# A nanobody against the sulfur carrier protein ThiS

ThiS is a small bacterial protein that carries sulfur for thiamine biosynthesis. The site considered here spans a strand near its N-terminus, a helix with the loop that follows it, and a strand near its C-terminus.

Target sequence: MQIVVNGREMTVAAGATLRQVLDDLGLGEAPVVAEVDGEIIPREQWGGFVLQPQGRVEVVRFVGGG

Starting nanobody (VHH): QVQLQESGGGLVQAGGSLRLSCAASGTSVIDSLLGWYRQAPGKERELVASIAIIDYTKYADSVKGRFTISRDNAKNTVYLQMNSLKPEDTAVYYCAVKDVRNLKRRGGFDYWGQGTQVTVSS

Structure prediction before any mutation:
Amino acid sequence: MQIVVNGREMTVAAGATLRQVLDDLGLGEAPVVAEVDGEIIPREQWGGFVLQPQGRVEVVRFVGGG
Amino acid sequence: QVQLQESGGGLVQAGGSLRLSCAASGTSVIDSLLGWYRQAPGKERELVASIAIIDYTKYADSVKGRFTISRDNAKNTVYLQMNSLKPEDTAVYYCAVKDVRNLKRRGGFDYWGQGTQVTVSS
């Protein structure tokens, strides 16, 4: 299936979770906020969040105290 | 087809510096997970540094504060600046790229360079 991450189209396995995609991008331990289709997904929920075809993921890095 | 060509290796005295370059073709470094690995004789290949799509960098503990990964999107090239080199940094250094257009293959990098030798004399 196709998804969009930070404006880039990517092919992922059907049923891929947000955790799996971010891990495959090298961002799984990164200090980031992830948003899917306008909703912030807390890090503890990434493993249970199944992406949908044409899902739009935005990943933003933050620094420190947050 | 994706090709990676490393350069910049060589012999250097301890405390010295080298900059490795990896020129990519057939893929774009701006849209990729990029890594530098090294393999010393008798040891397993280890990740030295990586840079992800939001410029998130990771380093092996043994090189933190001494090595810096970066990329030049206009030249489609990734770099490893190595400062304060030690004899234990002696290894063949490989660059690697993960294809972000197809993430069905779990884990690892998709494409590897030929390697460049770095030798640090005491």
């Amino acid at each position: 299936m196709q998804i969009v991450v930070n404006g880039r189209e990517m092919t992922v396995a059907a049923g891929a979770t947000l955790r799996q995609v971010l891990d495959d991008l090298g961002l799984g331990e990164a200090p980031v906020v992830a948003e899917v289709d306008g909703e912030i997904i807390p890090r503890e929920q990434w493993g249970g969040f199944v992406l949908q075809p044409q899902g739009r993921v935005e990943v933003v890095r933050f620094v420190g105290g947050g | 087809q994706v090709q990676l060509q490393e350069s910049g290796g060589g012999l250097v005295q301890a405390g010295g510096s080298l900059r490795l370059s990896c020129a990519a073709s057939g893929t774009s470094v701006i849209d990729s997970l990029l890594g530098w690995y090294r393999q010393a004789p008798g040891k397993e290949r280890e990740l030295v540094a990586s840079i992800a799509i939001i410029d998130y960098t990771k380093y092996a503990d043994s090189v933190k504060g001494r090595f810096t990964i970066s990329r030049d999107n206009a030249k489609n090239t990734v770099y490893l600046q190595m400062n304060s080199l030690k004899p234990e940094d002696t290894a063949v250094y490989y660059c690697a790229v993960k294809d972000v257009r197809n993430l069905k293959r779990r884990g690892g990098f998709d494409y590897w360079g030929q390697g460049t030798q770095v030798t640090v004399s005491s």

Residues are numbered sequentially along each chain, not by an antibody scheme. All structures and binding effects described here come from computation, not from experiment.

At the start, the binder's CDR1 meets target R8 and G26, while CDR2 covers the loop around target L27 and reaches target R61. CDR3 pairs its backbone with that of target T11 and lies against the helix at target Q20, D24 and L25. Each trial makes one or more swaps in the parent sequence, meaning the best binder so far.

## CDR2 and CDR3 at the target's strands

Trial 1 makes the swap I54V in CDR2, and the predicted effect is neutral. Isoleucine rests against target L27 and R61. The shorter valine gives up L27 but stays against R61 and adds a backbone hydrogen bond to it. Loss and gain may cancel, and the parent sequence is unchanged.

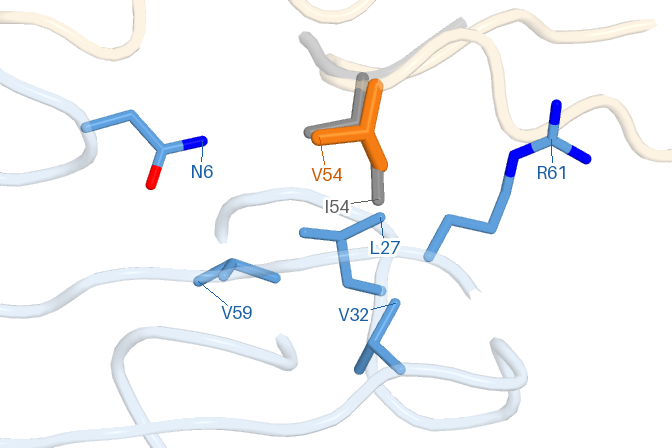
I54V near target L27 and R61, with the old side chain gray, the new one orange and target residues blue. Only one of the repeated predictions is pictured each time, with dashes for its possible hydrogen bonds; the discussion ignores those that don't recur across predictions.

Trial 2 introduces K104L in CDR3, with a positive predicted effect. Lysine only grazes target T11, V12 and A13, whereas leucine settles against them. A branched hydrocarbon probably suits this largely nonpolar patch better than a flexible side chain whose charged tip prefers water. K104L enters the parent sequence.

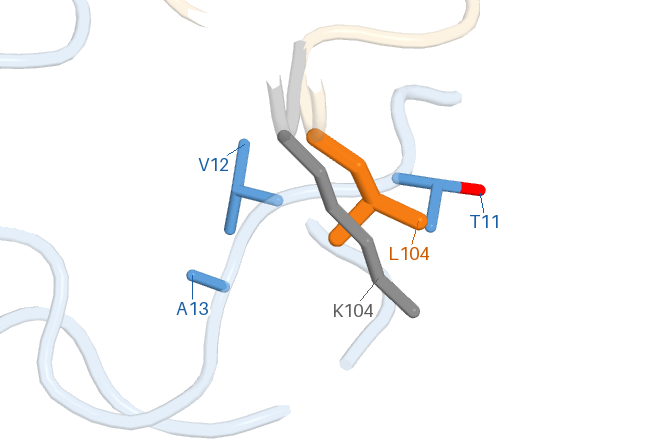
K104L beside target T11, V12 and A13.

## Between the target's strand and helix

Trial 3 combines CDR1 and CDR3 swaps, L33Y/V100M, and its predicted effect is positive. Tyrosine keeps leucine's contacts with target L25 and G26, and its larger ring also reaches target D24. Methionine stays on target L25 while exchanging target M10 for R8. Nearby, binder L103 trades target D24 for M10, and binder D31 replaces its salt bridge to target R8 with a backbone hydrogen bond. The longer side chains may cover this surface more fully, though neither can be credited alone. Both are carried forward.

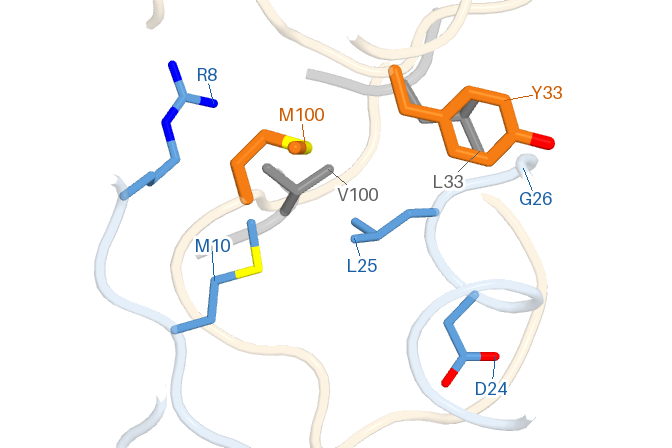
L33Y/V100M with target R8, M10, D24, L25 and G26.

In trial 4, N102S in CDR3 has a neutral predicted effect. Asparagine and serine each only brush target T11, so exchanging one small polar group for another seems to matter little. Binder L103 gains contact with target V21 and D24 without evident benefit, and the swap is not kept.

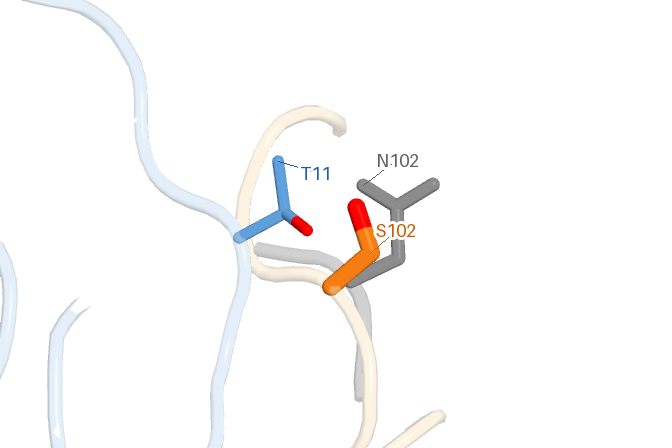
N102S next to target T11.

Trial 5 tests D55S/R101A/L104K, for which the predicted effect is neutral. Binder position 55 keeps its hydrogen bond to target R61, and position 101 keeps its pairing with target T11. Both are backbone interactions, which can survive a change of side chain. Lysine at 104 loses the patch on target T11, V12 and A13, so a penalty might be expected from trial 2. New contacts, including a hydrogen bond from binder S32 to target R8, may compensate, but the cause is unclear. The parent sequence stands.

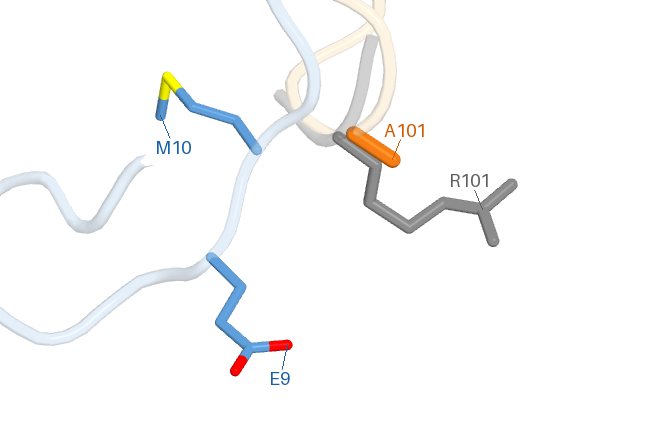
R101A with target E9 and M10.

Trial 6 changes CDR3 by L103I, and the predicted effect is strongly negative. Leucine lies among target M10, V12 and L25, bridging strand and helix. Isoleucine retains the backbone pairing with target T11 but loses V12 and touches target D24 instead. In CDR1, the backbone hydrogen bonds to target R8 also disappear, although a salt bridge returns. These side chains are the same size, but isoleucine branches closer to the backbone, which suggests that shape matters here as well as hydrophobicity. Leucine stays.

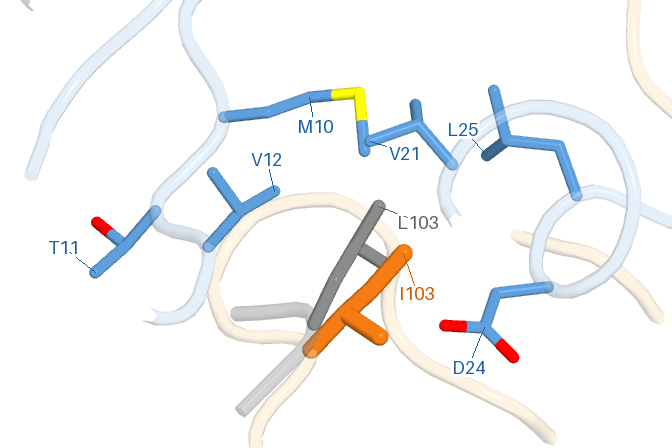
L103I among target M10, T11, V12, V21, D24 and L25.

## The target's helix and the loop beyond it

Trial 7 pairs CDR2 and CDR3 swaps in K58Y/R106K, giving a negative predicted effect. Binder K58 hardly reaches target E29, and tyrosine finds no lasting contact. Binder R106 lies along target Q20 and D24 and forms a salt bridge with D24, which lysine merely skims. Arginine's longer reach and broad, hydrogen-bonding tip may offer something that charge alone cannot, although K58Y could share the blame. Neither swap is kept.

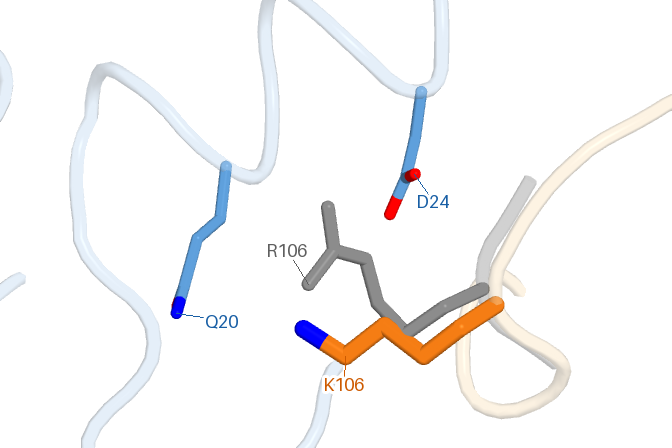
R106K facing target Q20 and D24.

For A52Y/M100V/G107N, in trial 8, the predicted effect is strongly negative. In the parent sequence, A52 touches target L27, M100 touches target R8 and L25, and G107 makes a backbone hydrogen bond to target D24. The variant cannot be placed reliably on ThiS, so its contacts are unknown. Crowding by tyrosine and the loss of glycine's backbone freedom are both plausible causes. All three swaps are dropped.

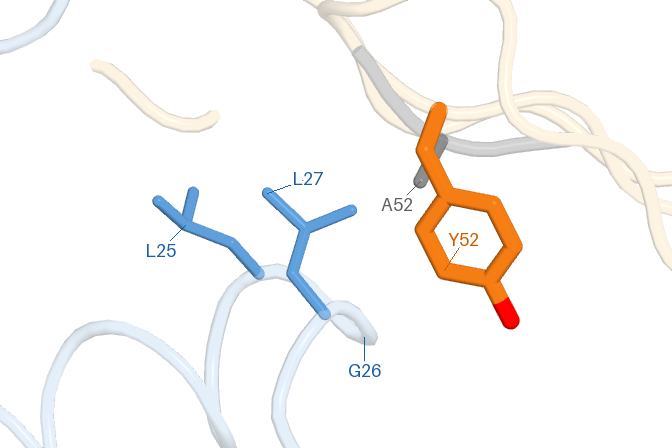
A52Y near target L25, G26 and L27.

Trial 9 makes A52M alone, with a strongly negative predicted effect. Alanine's methyl group sits against target L27, while the methionine variant yields no trustworthy binding arrangement. This time the loss traces to position 52. Together with trial 8, it suggests that CDR2 approaches the target loop too closely to admit a large side chain here. The parent sequence keeps alanine.

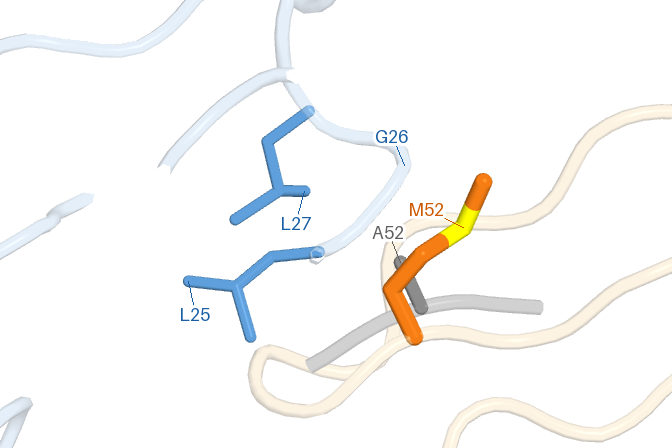
A52M beside target L25, G26 and L27.

Trial 10 applies Y33R/I54V/R106D, and the predicted effect is negative by a wide margin. Arginine at binder position 33 touches only target G26, losing D24 and L25. Aspartate at 106 loses steady contact altogether, perhaps repelled by target D24, the former salt-bridge partner. Valine at 54 behaves as in trial 1, where it is neutral, so suspicion falls on the other two swaps and their weakened hold on the helix. None is retained.

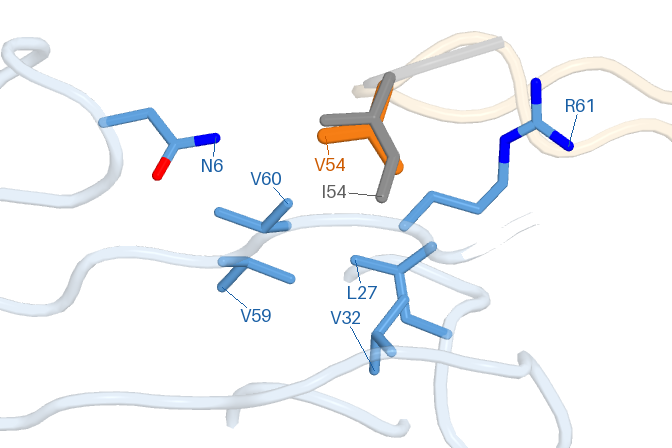
I54V with target L27, V59, V60 and R61.

## CDR1 and CDR2 at the target's arginines

Trial 11 brings in D31N/I54L, whose predicted effect is neutral. Asparagine preserves the backbone hydrogen bond to target R8, so that bond does not appear to need a negative charge. Leucine leaves target L27 to lie along target V59, V60 and R61, with a backbone hydrogen bond to R61. The contacts seem to shift without improving, and the parent sequence remains as it is.

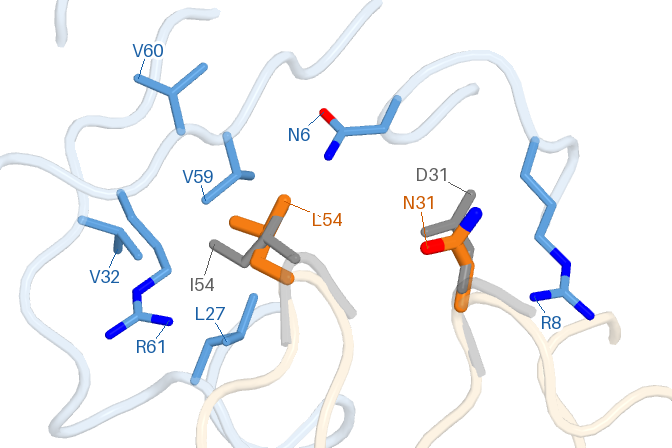
D31N/I54L with target R8, L27, V59, V60 and R61.

In trial 12, I30R/I54V/N102S produces a positive predicted effect. Arginine keeps the backbone hydrogen bond to target R8, valine holds target R61 but loses L27, and serine remains at the fringe of target T11. Elsewhere, binder A52 gains target G26, and binder L103 gains target V21 and D24. These contacts do not readily explain the improvement, since the same L103 gains bring nothing in trial 4. I54V and N102S are each neutral alone, which points to I30R or to the combination, but I30R is not isolated. All three join the parent sequence.

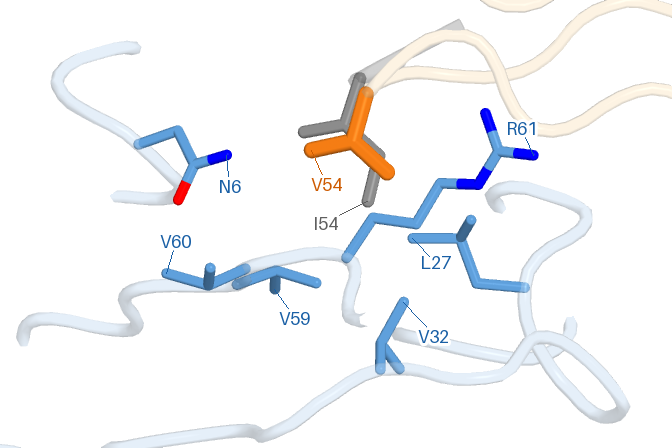
I54V near target N6, L27, V32 and R61.

## The center of the site and its flanks

Trial 13 tests Y33N/V54W/L103I, and the predicted effect is strongly negative. In the parent sequence, Y33 covers target D24 through G26, V54 meets target R61, and L103 nestles between strand and helix. No dependable complex emerges for the variant. L103I is already costly alone in trial 6, and shrinking position 33 or enlarging position 54 may add to the damage. The swaps are discarded.

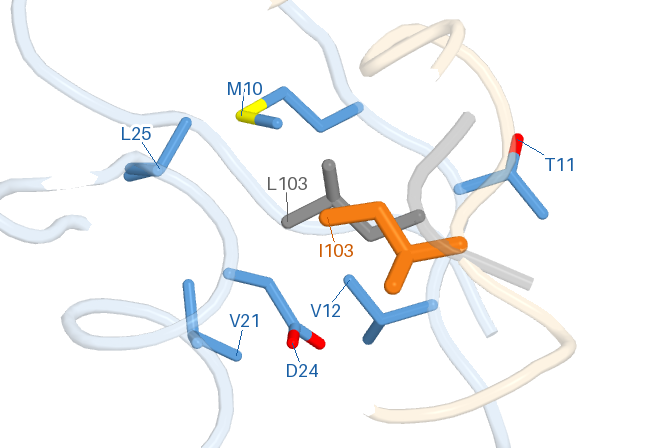
L103I with target M10, V12, V21, D24 and L25.

Y33L/L103F, in trial 14, has a large negative predicted effect. Leucine at binder position 33 loses target D24. Phenylalanine at 103 touches only target T11, giving up M10, V12, V21, D24 and L25, and neither it nor binder R101 pairs with the T11 backbone any longer. The ring is probably too bulky for the space leucine fills and displaces CDR3, though Y33L may also contribute. Neither swap is carried forward.

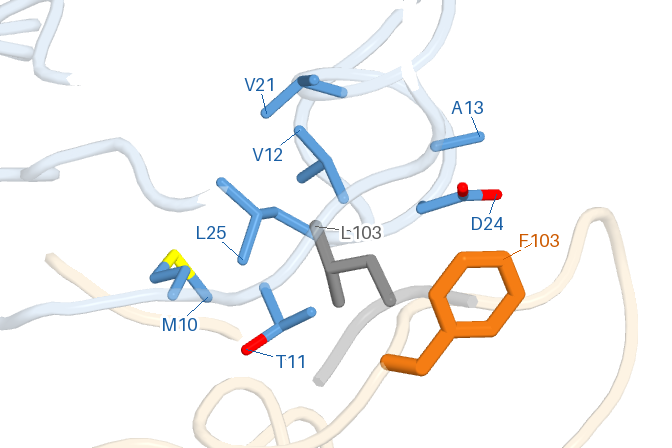
L103F among target M10, T11, V12, V21 and L25.

Trial 15 makes R30S/S102N/G107S, and the predicted effect is negative. The swapped residues behave much as before: position 30 keeps its backbone hydrogen bond to target R8, while 102 and 107 scarcely meet target T11 and D24, respectively. However, binder A52 loses target G26, and binder L103 loses target V21 and D24. A subtle change in loop shape is possible, but the contacts single out no swap. The parent sequence is retained.

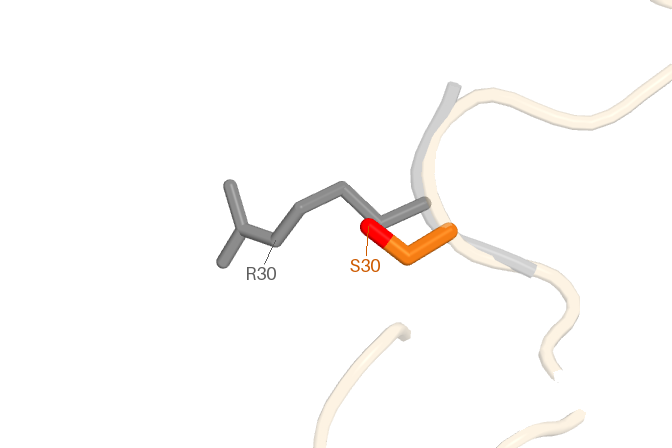
R30S, with no target residue close enough to be drawn.

Trial 16 alters neighboring CDR2 residues with V54R/D55Y, for a strongly negative predicted effect. In the parent sequence, V54 leans on target R61 and D55 makes a backbone hydrogen bond to it. The variant's position on ThiS is uncertain. Adding a positive charge and removing a negative one beside a target arginine could cause repulsion, and the extra bulk may not fit. Both swaps are rejected.

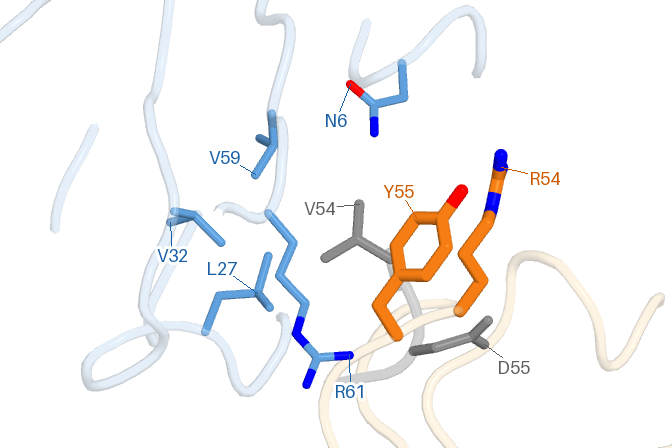
V54R/D55Y laid onto the pose of the parent sequence, with target N6, L27, V32, V59 and R61.

## The whole interface

The best design is the one from trial 12, which carries I30R/L33Y/I54V/V100M/N102S/K104L. Relative to the start, the combined predicted effect is strongly positive, and the interface is modelled with confidence.

Final sequence: QVQLQESGGGLVQAGGSLRLSCAASGTSVRDSYLGWYRQAPGKERELVASIAIVDYTKYADSVKGRFTISRDNAKNTVYLQMNSLKPEDTAVYYCAVKDMRSLLRRGGFDYWGQGTQVTVSS

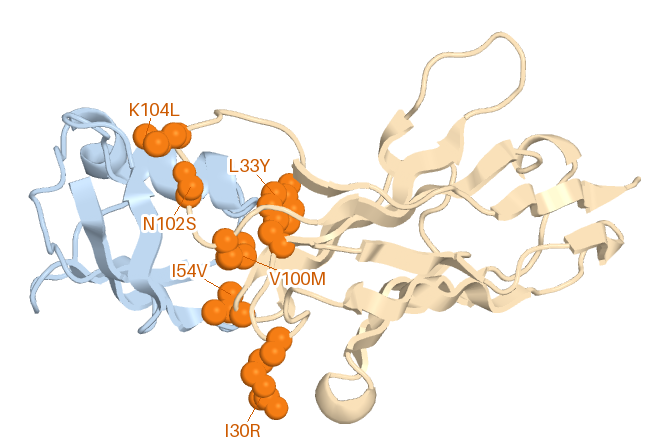
The final complex, with the target pale blue, the binder pale orange and the side chains that differ from the start as orange spheres.

The predictions favor a binder that covers the nonpolar surface between the ThiS strand and helix. Leucine at binder position 103 fills this space, while the backbone at 101 and 103 pairs with target T11. Leucine at 104 extends the coverage to target A13. Tyrosine at 33 and methionine at 100 are favored as a pair around target L25, and arginine at 106 supplies the salt bridge to target D24. In CDR2, a small alanine at 52 fits against the target loop, alongside binder I53 and Y56, whose roles are untested.

There is more predicted freedom at binder position 54, which accepts valine, isoleucine or leucine, and at 102, which accepts serine or asparagine. Arginine at 30 belongs to a favored combination, for reasons that remain unclear.

The clearest changes to avoid are altered branching at 103 and added bulk at 52. On the less direct evidence of combined swaps, the predictions also disfavor an aromatic ring at 103, replacing binder Y33 or R106, and crowding target R61 with large or positively charged side chains.